# Side-chain recognition between a nanobody and a nucleotidyltransferase domain protein

The target was a polymerase beta nucleotidyltransferase domain-containing protein from Pseudomonadota.

Target sequence: MNIEDMKNAVAKWAVTEPIIRKAYVFGSRVRGTHKPNSDLDVAVEIYTLLGDENPLTTWICEAQRLKASIAGIVPMIIDLYWYGGAIETPCVHAGLQDGNIMVFDAEAALPT

Starting nanobody, numbered sequentially along the chain: EVQLVESGGGLVQAGGSLRLSCVASGITVSTADLAWYRQPPGNERDWVATIYNNLDFYADSVKGRFTVSRDNAKNTLYLQMNSLEPEDTATYYCWDLRNRIWGQGTLVTVSS

Folding the sequences together gives this model.
């Protein structure tokens, strides 16, 4: 599966999930250092669901469902990560800084 | 304020066709990212189809049978449903990805 196919598959998944704000592919497959059977690293920024204190609470409650839904759509083994910024998720942040492609943005940047 | 109003639901026999409408106000449908979801009786809300960045995405279960389209003059999103099956029985909802607004839903019942 080439990078363009991976981008499209992850974007197709993201459009199915109302809680996804942004989605990124990253890791060895984006850097081109992967082996043929390497997992695809995916990071998501999410909205906080009504009644949850913060996005981490929402992630804890929704992560298993989200992992199942992406596995049903993307024909690769996915490592799915929540991205909460450099402070809350520093390892994911570092991975994204090493190379990423944003594949979905629910809010599409519109100036006010 | 953004509002979405679905219509066109009803009772139809298996193999039949139905067109659902989602009339929008407060947004311009021609440039919006919009989706159809459905909730079968007693089940979770399932993704059906999305227009995102002017690309059309479909759930595998409806691919080839359902088509999304827009009528910009009427500010309306459509879902054309052909070759309907009893499993398509659900309340159908329109969703605005950017504003995170649901419509009120329209019921489709497919009898065998």
């Amino acid at each position: 599966m080439n990078i363009e196919d991976m981008k499209n598959a992850v974007a197709k998944w993201a459009v199915t999930e109302p809680i996804i704000r942004k989605a990124y592919v990253f890791g060895s497959r984006v850097r081109g250092t992967h082996k043929p059977n390497s997992d695809l690293d995916v990071a998501v920024e999410i909205y906080t669901l009504l009644g949850d204190e913060n996005p981490l609470t929402t992630w804890i409650c929704e992560a298993q469902r989200l992992k199942a839904s992406i596995a049903g759509i993307v024909p690769m083994i996915i490592d799915l990560y929540w991205y909460g910024g450099a402070i809350e998720t520093p390892c994911v942040h570092a991975g994204l800084q090493d190379g990423n492609i944003m594949v979905f943005d629910a809010e599409a940047a519109l100036p006010t | 304020e953004v509002q979405l109003v679905e219509s066109g639901g009803g009772l139809v026999q298996a193999g039949g066709s139905l067109r659902l409408s989602c009339v929008a106000s407060g947004i311009t449908v021609s440039t919006a990212d919009l989706a159809w979801y459905r909730q079968p009786p007693g089940n979770e809300r399932d993704w059906v189809a999305t227009i995102y960045n002017n690309l059309d995405f479909y759930a595998d279960s409806v691919k080839g049978r359902f088509t999304v389209s827009r009528d910009n003059a009427k500010n309306t999103l459509y879902l054309q449903m052909n070759s309907l099956e009893p499993e398509d029985t659900a309340t159908y909802y329109c969703w605005d990805l950017r504003n995170r607004i649901w419509g009120q839903g329209t019921l489709v019942t497919v009898s065998s």

Every structure and binding outcome described here was computed, and none was measured.

## Trial 1: R98Y

Arg98, in the binder's CDR3, lay against Glu107 in a target loop. Introduced into the binder, R98Y gave a predicted affinity that was severely compromised. The variant had no reliable docked pose. A flexible, positive side chain plausibly suited this acidic neighbor better than a rigid, neutral ring. The starting sequence remained the working design.

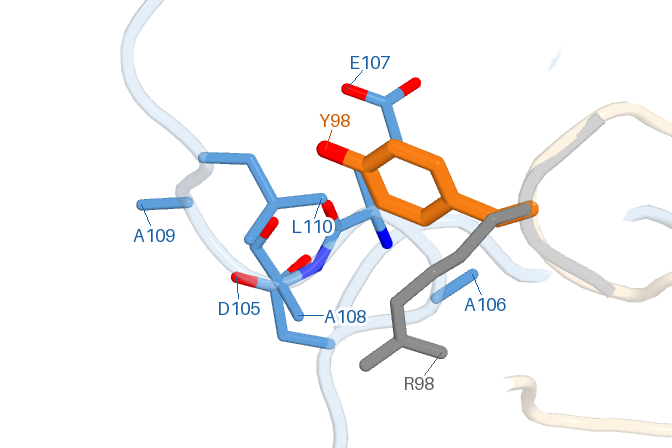
R98Y laid onto the earlier pose near target Asp105 to Leu110, with the old side chain gray, the new one orange and target residues blue. In every panel, a dashed line is a polar contact in that particular model; a bond that most other predictions lack is treated as absent in the text.

## Trial 2: T50F

Thr50, in CDR2, rested on Val15 of a target helix. Modeling suggested that, upon T50F, the binder lost much of its affinity, and the substitution was dropped. No convincing complex emerged. Binder Trp47, Tyr52 and Phe57 also surrounded Val15, so there may have been no room for another ring.

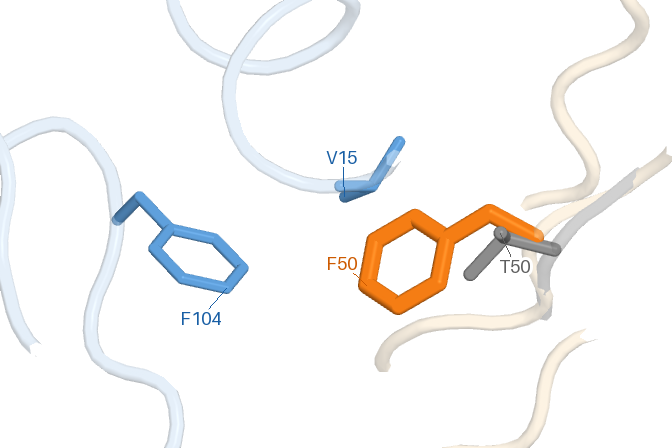
T50F superimposed on the earlier pose, with target Val15 and Phe104.

## Trial 3: L97H

Leu97, in CDR3, made a hydrophobic contact with Phe104 on a target strand. Taken on its own, L97H appeared to disfavor predicted binding strongly and was rejected. The variant could not be placed with confidence. Burying a polar imidazole here probably cost hydration without supplying a compensating hydrogen bond.

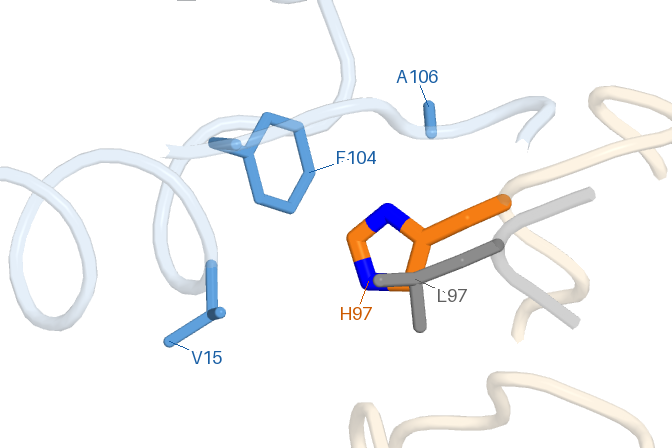
L97H beside target Val15, Phe104 and Ala106.

## Trial 4: N53R

Asn53, in CDR2, had no persistent contact with the target. In a word, the prediction for N53R was "better," and the variant became the working design.

Arg53 donated a hydrogen bond to the backbone of target Ala108 and lay against Leu110. Elsewhere, binder Thr31 gained contact with Leu110 and Phe57 with target Ala11, while Trp102 left target Pro18. Arginine's length probably let it reach the target's C-terminal tail, offering methylene groups to the leucine and a polar tip to the main chain.

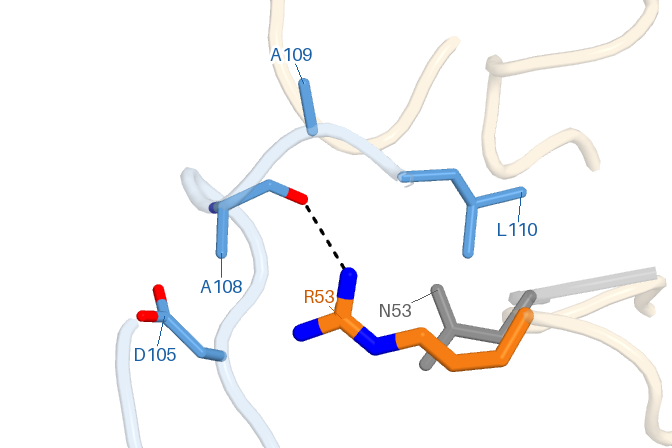
N53R with target Asp105, Ala108, Ala109 and Leu110.

## Trial 5: D56I

Asp56, also in CDR2, did not consistently touch the target. D56I was predicted to make the nanobody bind worse and was not kept. Ile56 found no lasting partner either, so the contacts did not explain the decline. An exposed hydrophobic group or an altered loop conformation might have contributed.

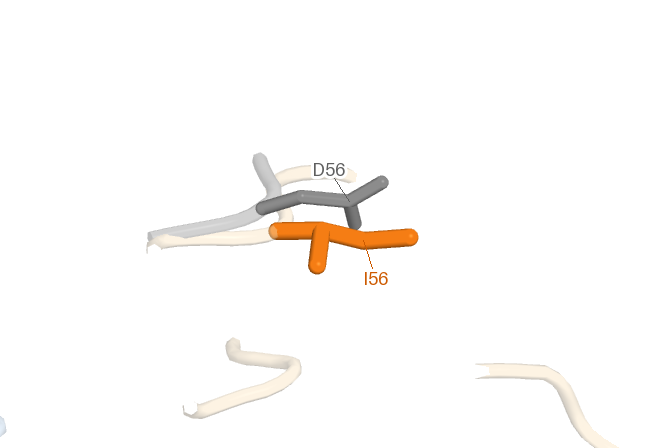
D56I, with no target residue near enough to be drawn.

## Trial 6: Y52F

Tyr52, in CDR2, touched both Val15 and Phe104 of the target and formed a hydrogen bond with the Asp105 backbone. In the presence of Y52F, predicted binding was greatly diminished, so tyrosine stayed. No dependable pose was found. Because the substitution removed only the hydroxyl, that group probably anchored the ring to the target's main chain.

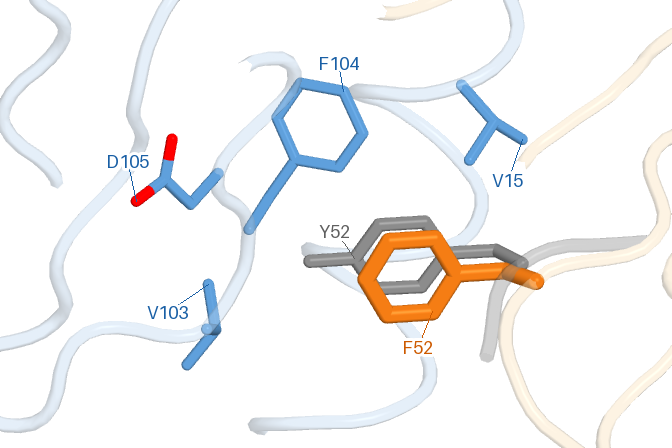
Y52F overlaid on the earlier pose, with target Val15, Val103, Phe104 and Asp105.

## Trial 7: A32S

Ala32, in CDR1, only grazed target Leu110. Introduced into the binder, A32S gave an improved predicted affinity and joined N53R in the working design.

Ser32 made the same marginal contact, which left the gain unexplained. A small polar group may have suited the edge of the interface or steadied the loop.

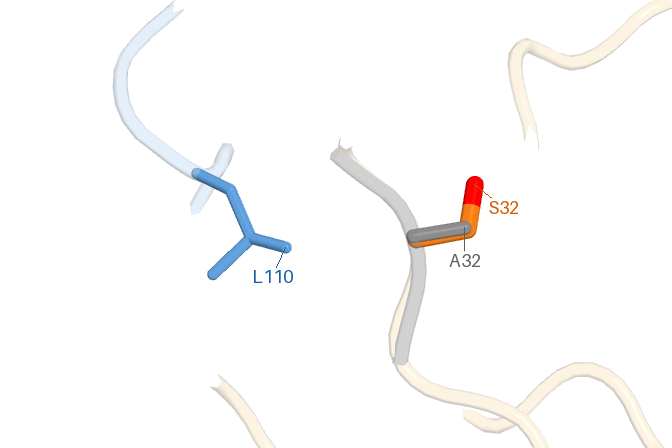
A32S next to target Leu110.

## Trial 8: R100K

Arg100, in CDR3, donated a hydrogen bond to the backbone of target Pro18 and leaned on target Tyr47. Modeling suggested that, upon R100K, the binder lost a great deal of affinity, and arginine was retained.

Lys100 preserved both contacts, but binder Tyr37 lost its hydrogen bond to the target's Val15 backbone. Positive charge alone was evidently insufficient. The flat guanidinium group, with its several donors, may have positioned this side of the interface more precisely than an amine could.

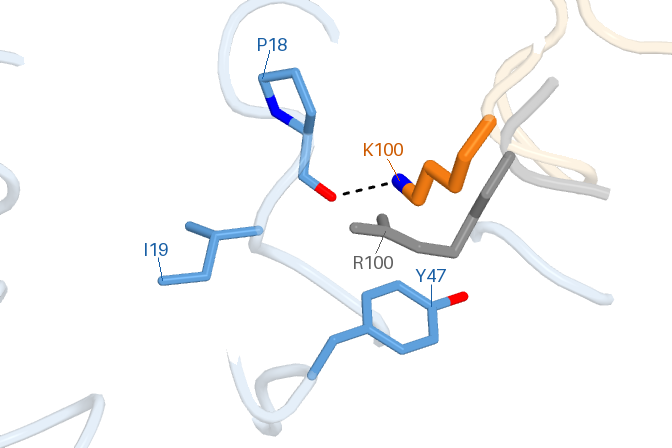
R100K with target Pro18, Ile19 and Tyr47.

## Trial 9: R53L

In the working design, binder Arg53 rested on target Leu110, and its hydrogen bond now went to the Asp105 backbone. Taken on its own, R53L appeared roughly neutral for predicted binding and was not adopted.

Leu53 kept the Leu110 contact without the hydrogen bond. Binder Tyr37 also lost its bond to Val15, and Trp47 and Phe57 lost touch with target Lys12 and Ala11, respectively. That these losses were tolerated suggested that aliphatic contact with Leu110 was much of what position 53 contributed.

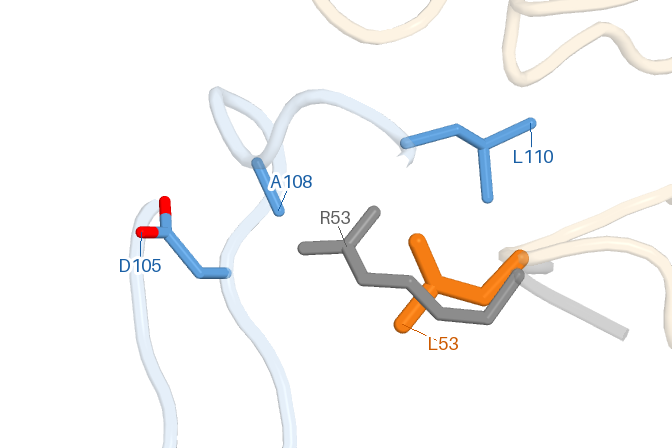
R53L with target Asp105, Ala108 and Leu110.

## Trial 10: S32L

Binder Ser32 sat at the fringe of target Leu110. The computed verdict on S32L was, in a word, "worse," and serine stayed. Leu32 made no stable target contact, and binder Arg98 lost a hydrogen bond it had been making to the target's Glu107 backbone. The added bulk may have disturbed the neighboring loops while offering nothing in return.

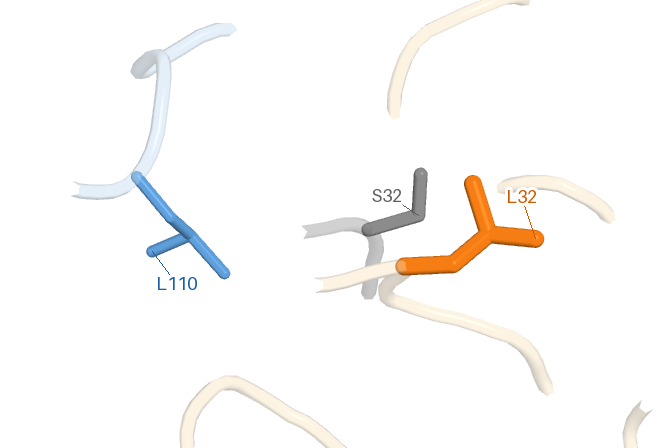
S32L near target Leu110.

## Trial 11: R100Y

Binder Arg100 linked the Pro18 backbone and the Tyr47 side chain of the target. R100Y was predicted to make the nanobody bind far worse and was discarded. The variant did not settle into a credible pose. Tyrosine offered a flat surface and lysine had offered charge, but neither replaced arginine, which suggested that the site needed its combination of reach, shape and donors.

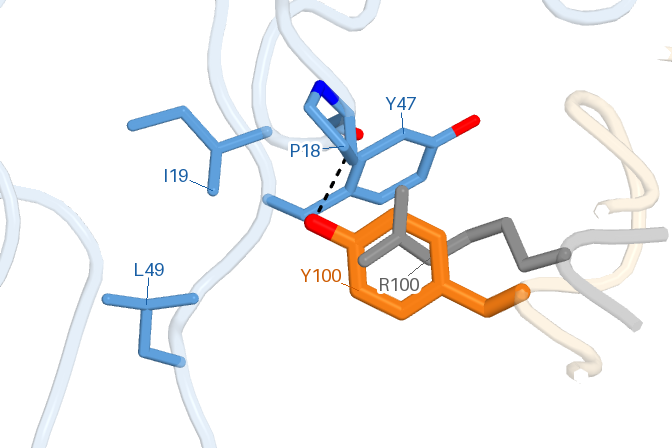
R100Y with target Pro18, Ile19, Tyr47 and Leu49.

## Trial 12: S32W

Ser32 of the binder made only glancing contact with target Leu110. In the presence of S32W, modeled binding was diminished, and the working design was unchanged. Trp32 did pack against Leu110, yet the added contact brought no net benefit. Both large residues tried here fared worse than serine, pointing to a preference for a small side chain.

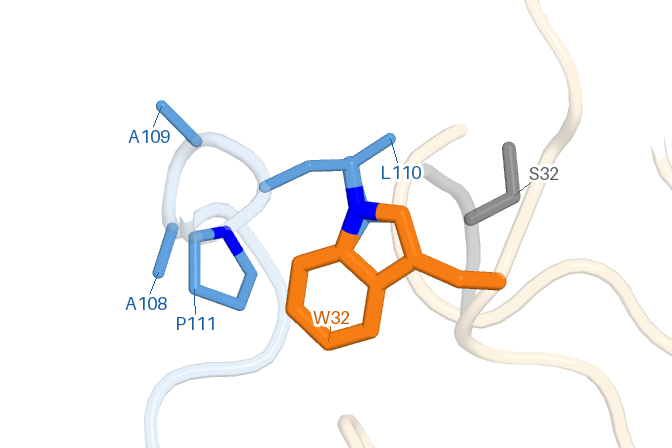
S32W with target Ala108, Ala109, Leu110 and Pro111.

## Trial 13: T31S

Thr31, in CDR1, lay against target Leu110. Introduced into the binder, T31S gave a predicted affinity that was essentially conserved, and threonine was left in place. Ser31 maintained the contact, so the threonine methyl group seemed dispensable.

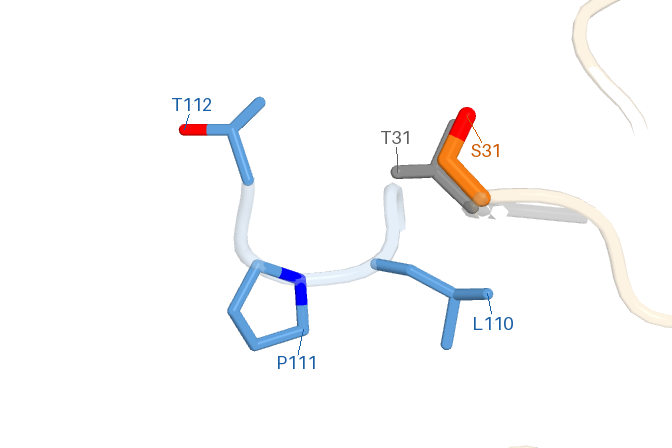
T31S with target Leu110, Pro111 and Thr112.

## Trial 14: R53S

Binder Arg53 spanned the target's Asp105 backbone and Leu110 side chain. Modeling suggested that, upon R53S, the binder lost affinity sharply, so the substitution was set aside. No trustworthy pose resulted. Serine, short and polar like the original asparagine, probably could not supply the nonpolar contact that arginine and leucine shared.

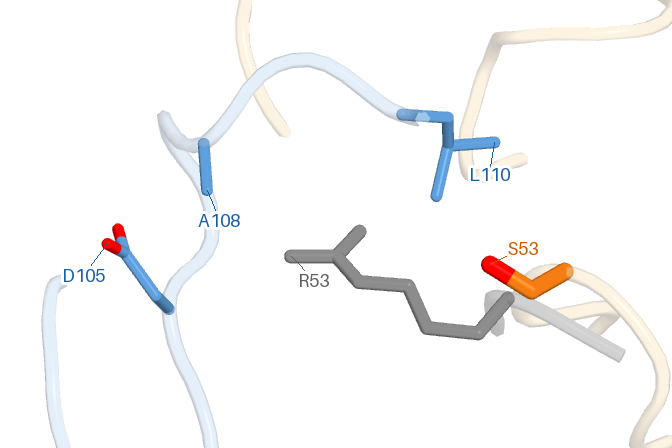
R53S placed on the earlier pose, with target Asp105, Ala108 and Leu110.

## Trial 15: R53F

The same binder arginine, with its contacts to target Asp105 and Leu110, was exchanged for a ring. Taken on its own, R53F appeared to disfavor predicted binding heavily and was not carried forward.

Phe53 packed against target Ala108, Ala109 and Leu110 but formed no hydrogen bond. Binder Phe57 lost target Ala11, and Arg100 lost its bond to the Pro18 backbone. Since leucine had been tolerated without a hydrogen bond, shape was the likelier problem: the rigid ring may have shifted the binder at the expense of distant contacts.

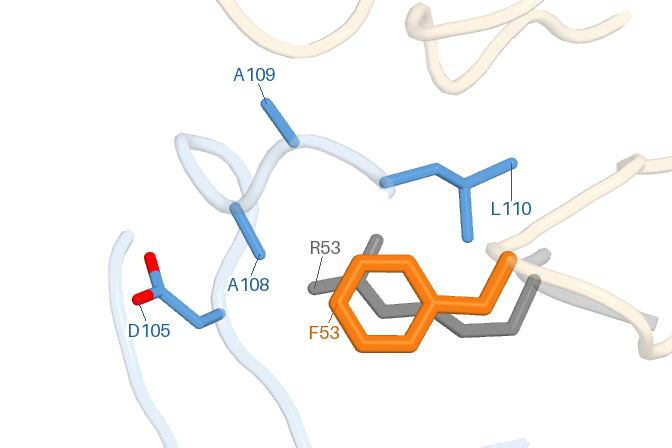
R53F with target Asp105, Ala108, Ala109 and Leu110.

## Trial 16: F57K

Phe57, in CDR2, covered Ala11, Lys12 and Val15 on the target helix. In a word, the predicted effect of F57K was "worse," and by a wide margin, so phenylalanine remained. The variant's docking was too uncertain to interpret. Lysine probably gave up a broad hydrophobic contact while bringing a repelling charge near Lys12.

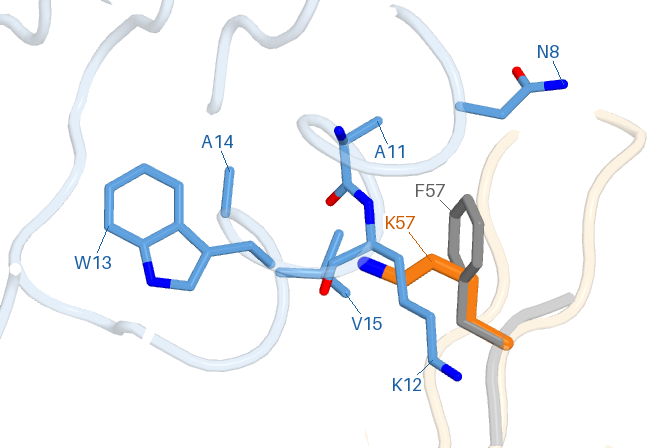
F57K laid onto the earlier pose, with target Asn8, Ala11, Lys12, Trp13, Ala14 and Val15.

## Trial 17: D33T

Asp33, in CDR1, only brushed target Leu110. D33T was predicted to make the nanobody bind far worse and was rejected. No well-defined pose was obtained, and so faint a contact could not account for the loss. The aspartate may have helped organize the binder's own loops.

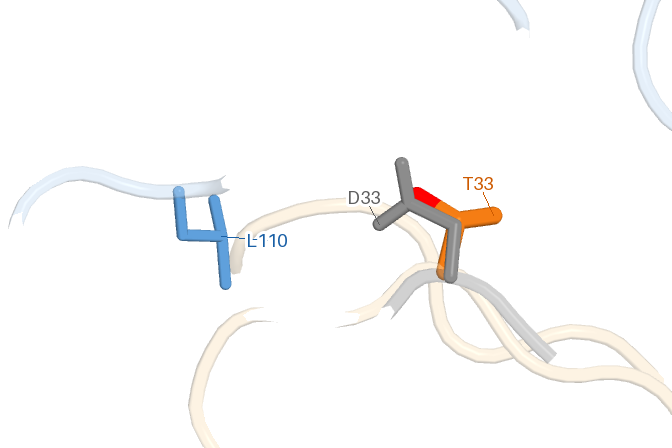
D33T near target Leu110.

## The resulting design

The best design was A32S+N53R. Its predicted binding was far better than that of the starting nanobody, although confidence in the modeled interface was only moderate.

Final sequence: EVQLVESGGGLVQAGGSLRLSCVASGITVSTSDLAWYRQPPGNERDWVATIYRNLDFYADSVKGRFTVSRDNAKNTLYLQMNSLEPEDTATYYCWDLRNRIWGQGTLVTVSS

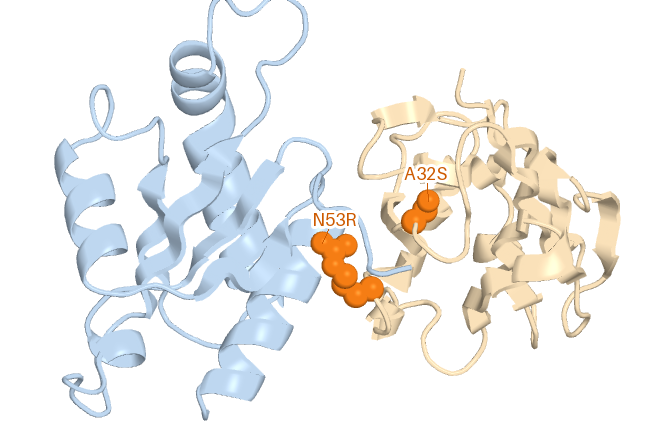
The whole final complex, with the target pale blue, the binder pale orange and the side chains of Ser32 and Arg53 as orange spheres.

## What the target asks of a binder

The predictions favored a closely fitted, largely hydrophobic surface over target Val15 and Phe104. On the binder, this meant a compact Thr50, an aromatic Phe57, an aliphatic Leu97 and Tyr52 with its hydroxyl intact. Around that core they favored arginine at 98, beside target Glu107, and at 100, against target Pro18 and Tyr47. Tyr52 and both arginines formed hydrogen bonds to the target's main chain.

Facing target Leu110, the preference was for arginine or leucine at binder position 53, serine at 32, and threonine or serine at 31. Asp33 and Asp56 were better left alone, despite having little or no target contact.

Other binder contacts went untested. Tyr37 bonded to the target's Val15 backbone and, with Trp95, touched Pro18, while Trp47 lay along the target helix. Asp60 formed a salt bridge with target Lys12, though nearby binder Lys63 presented a like charge.

The predictions disfavored rings at binder positions 50, 53, 98 and 100, bulk at 32, a short polar residue at 53, polar or charged replacements at 57 and 97, and even the conservative Y52F and R100K. Added contact with the target did not by itself improve predicted binding.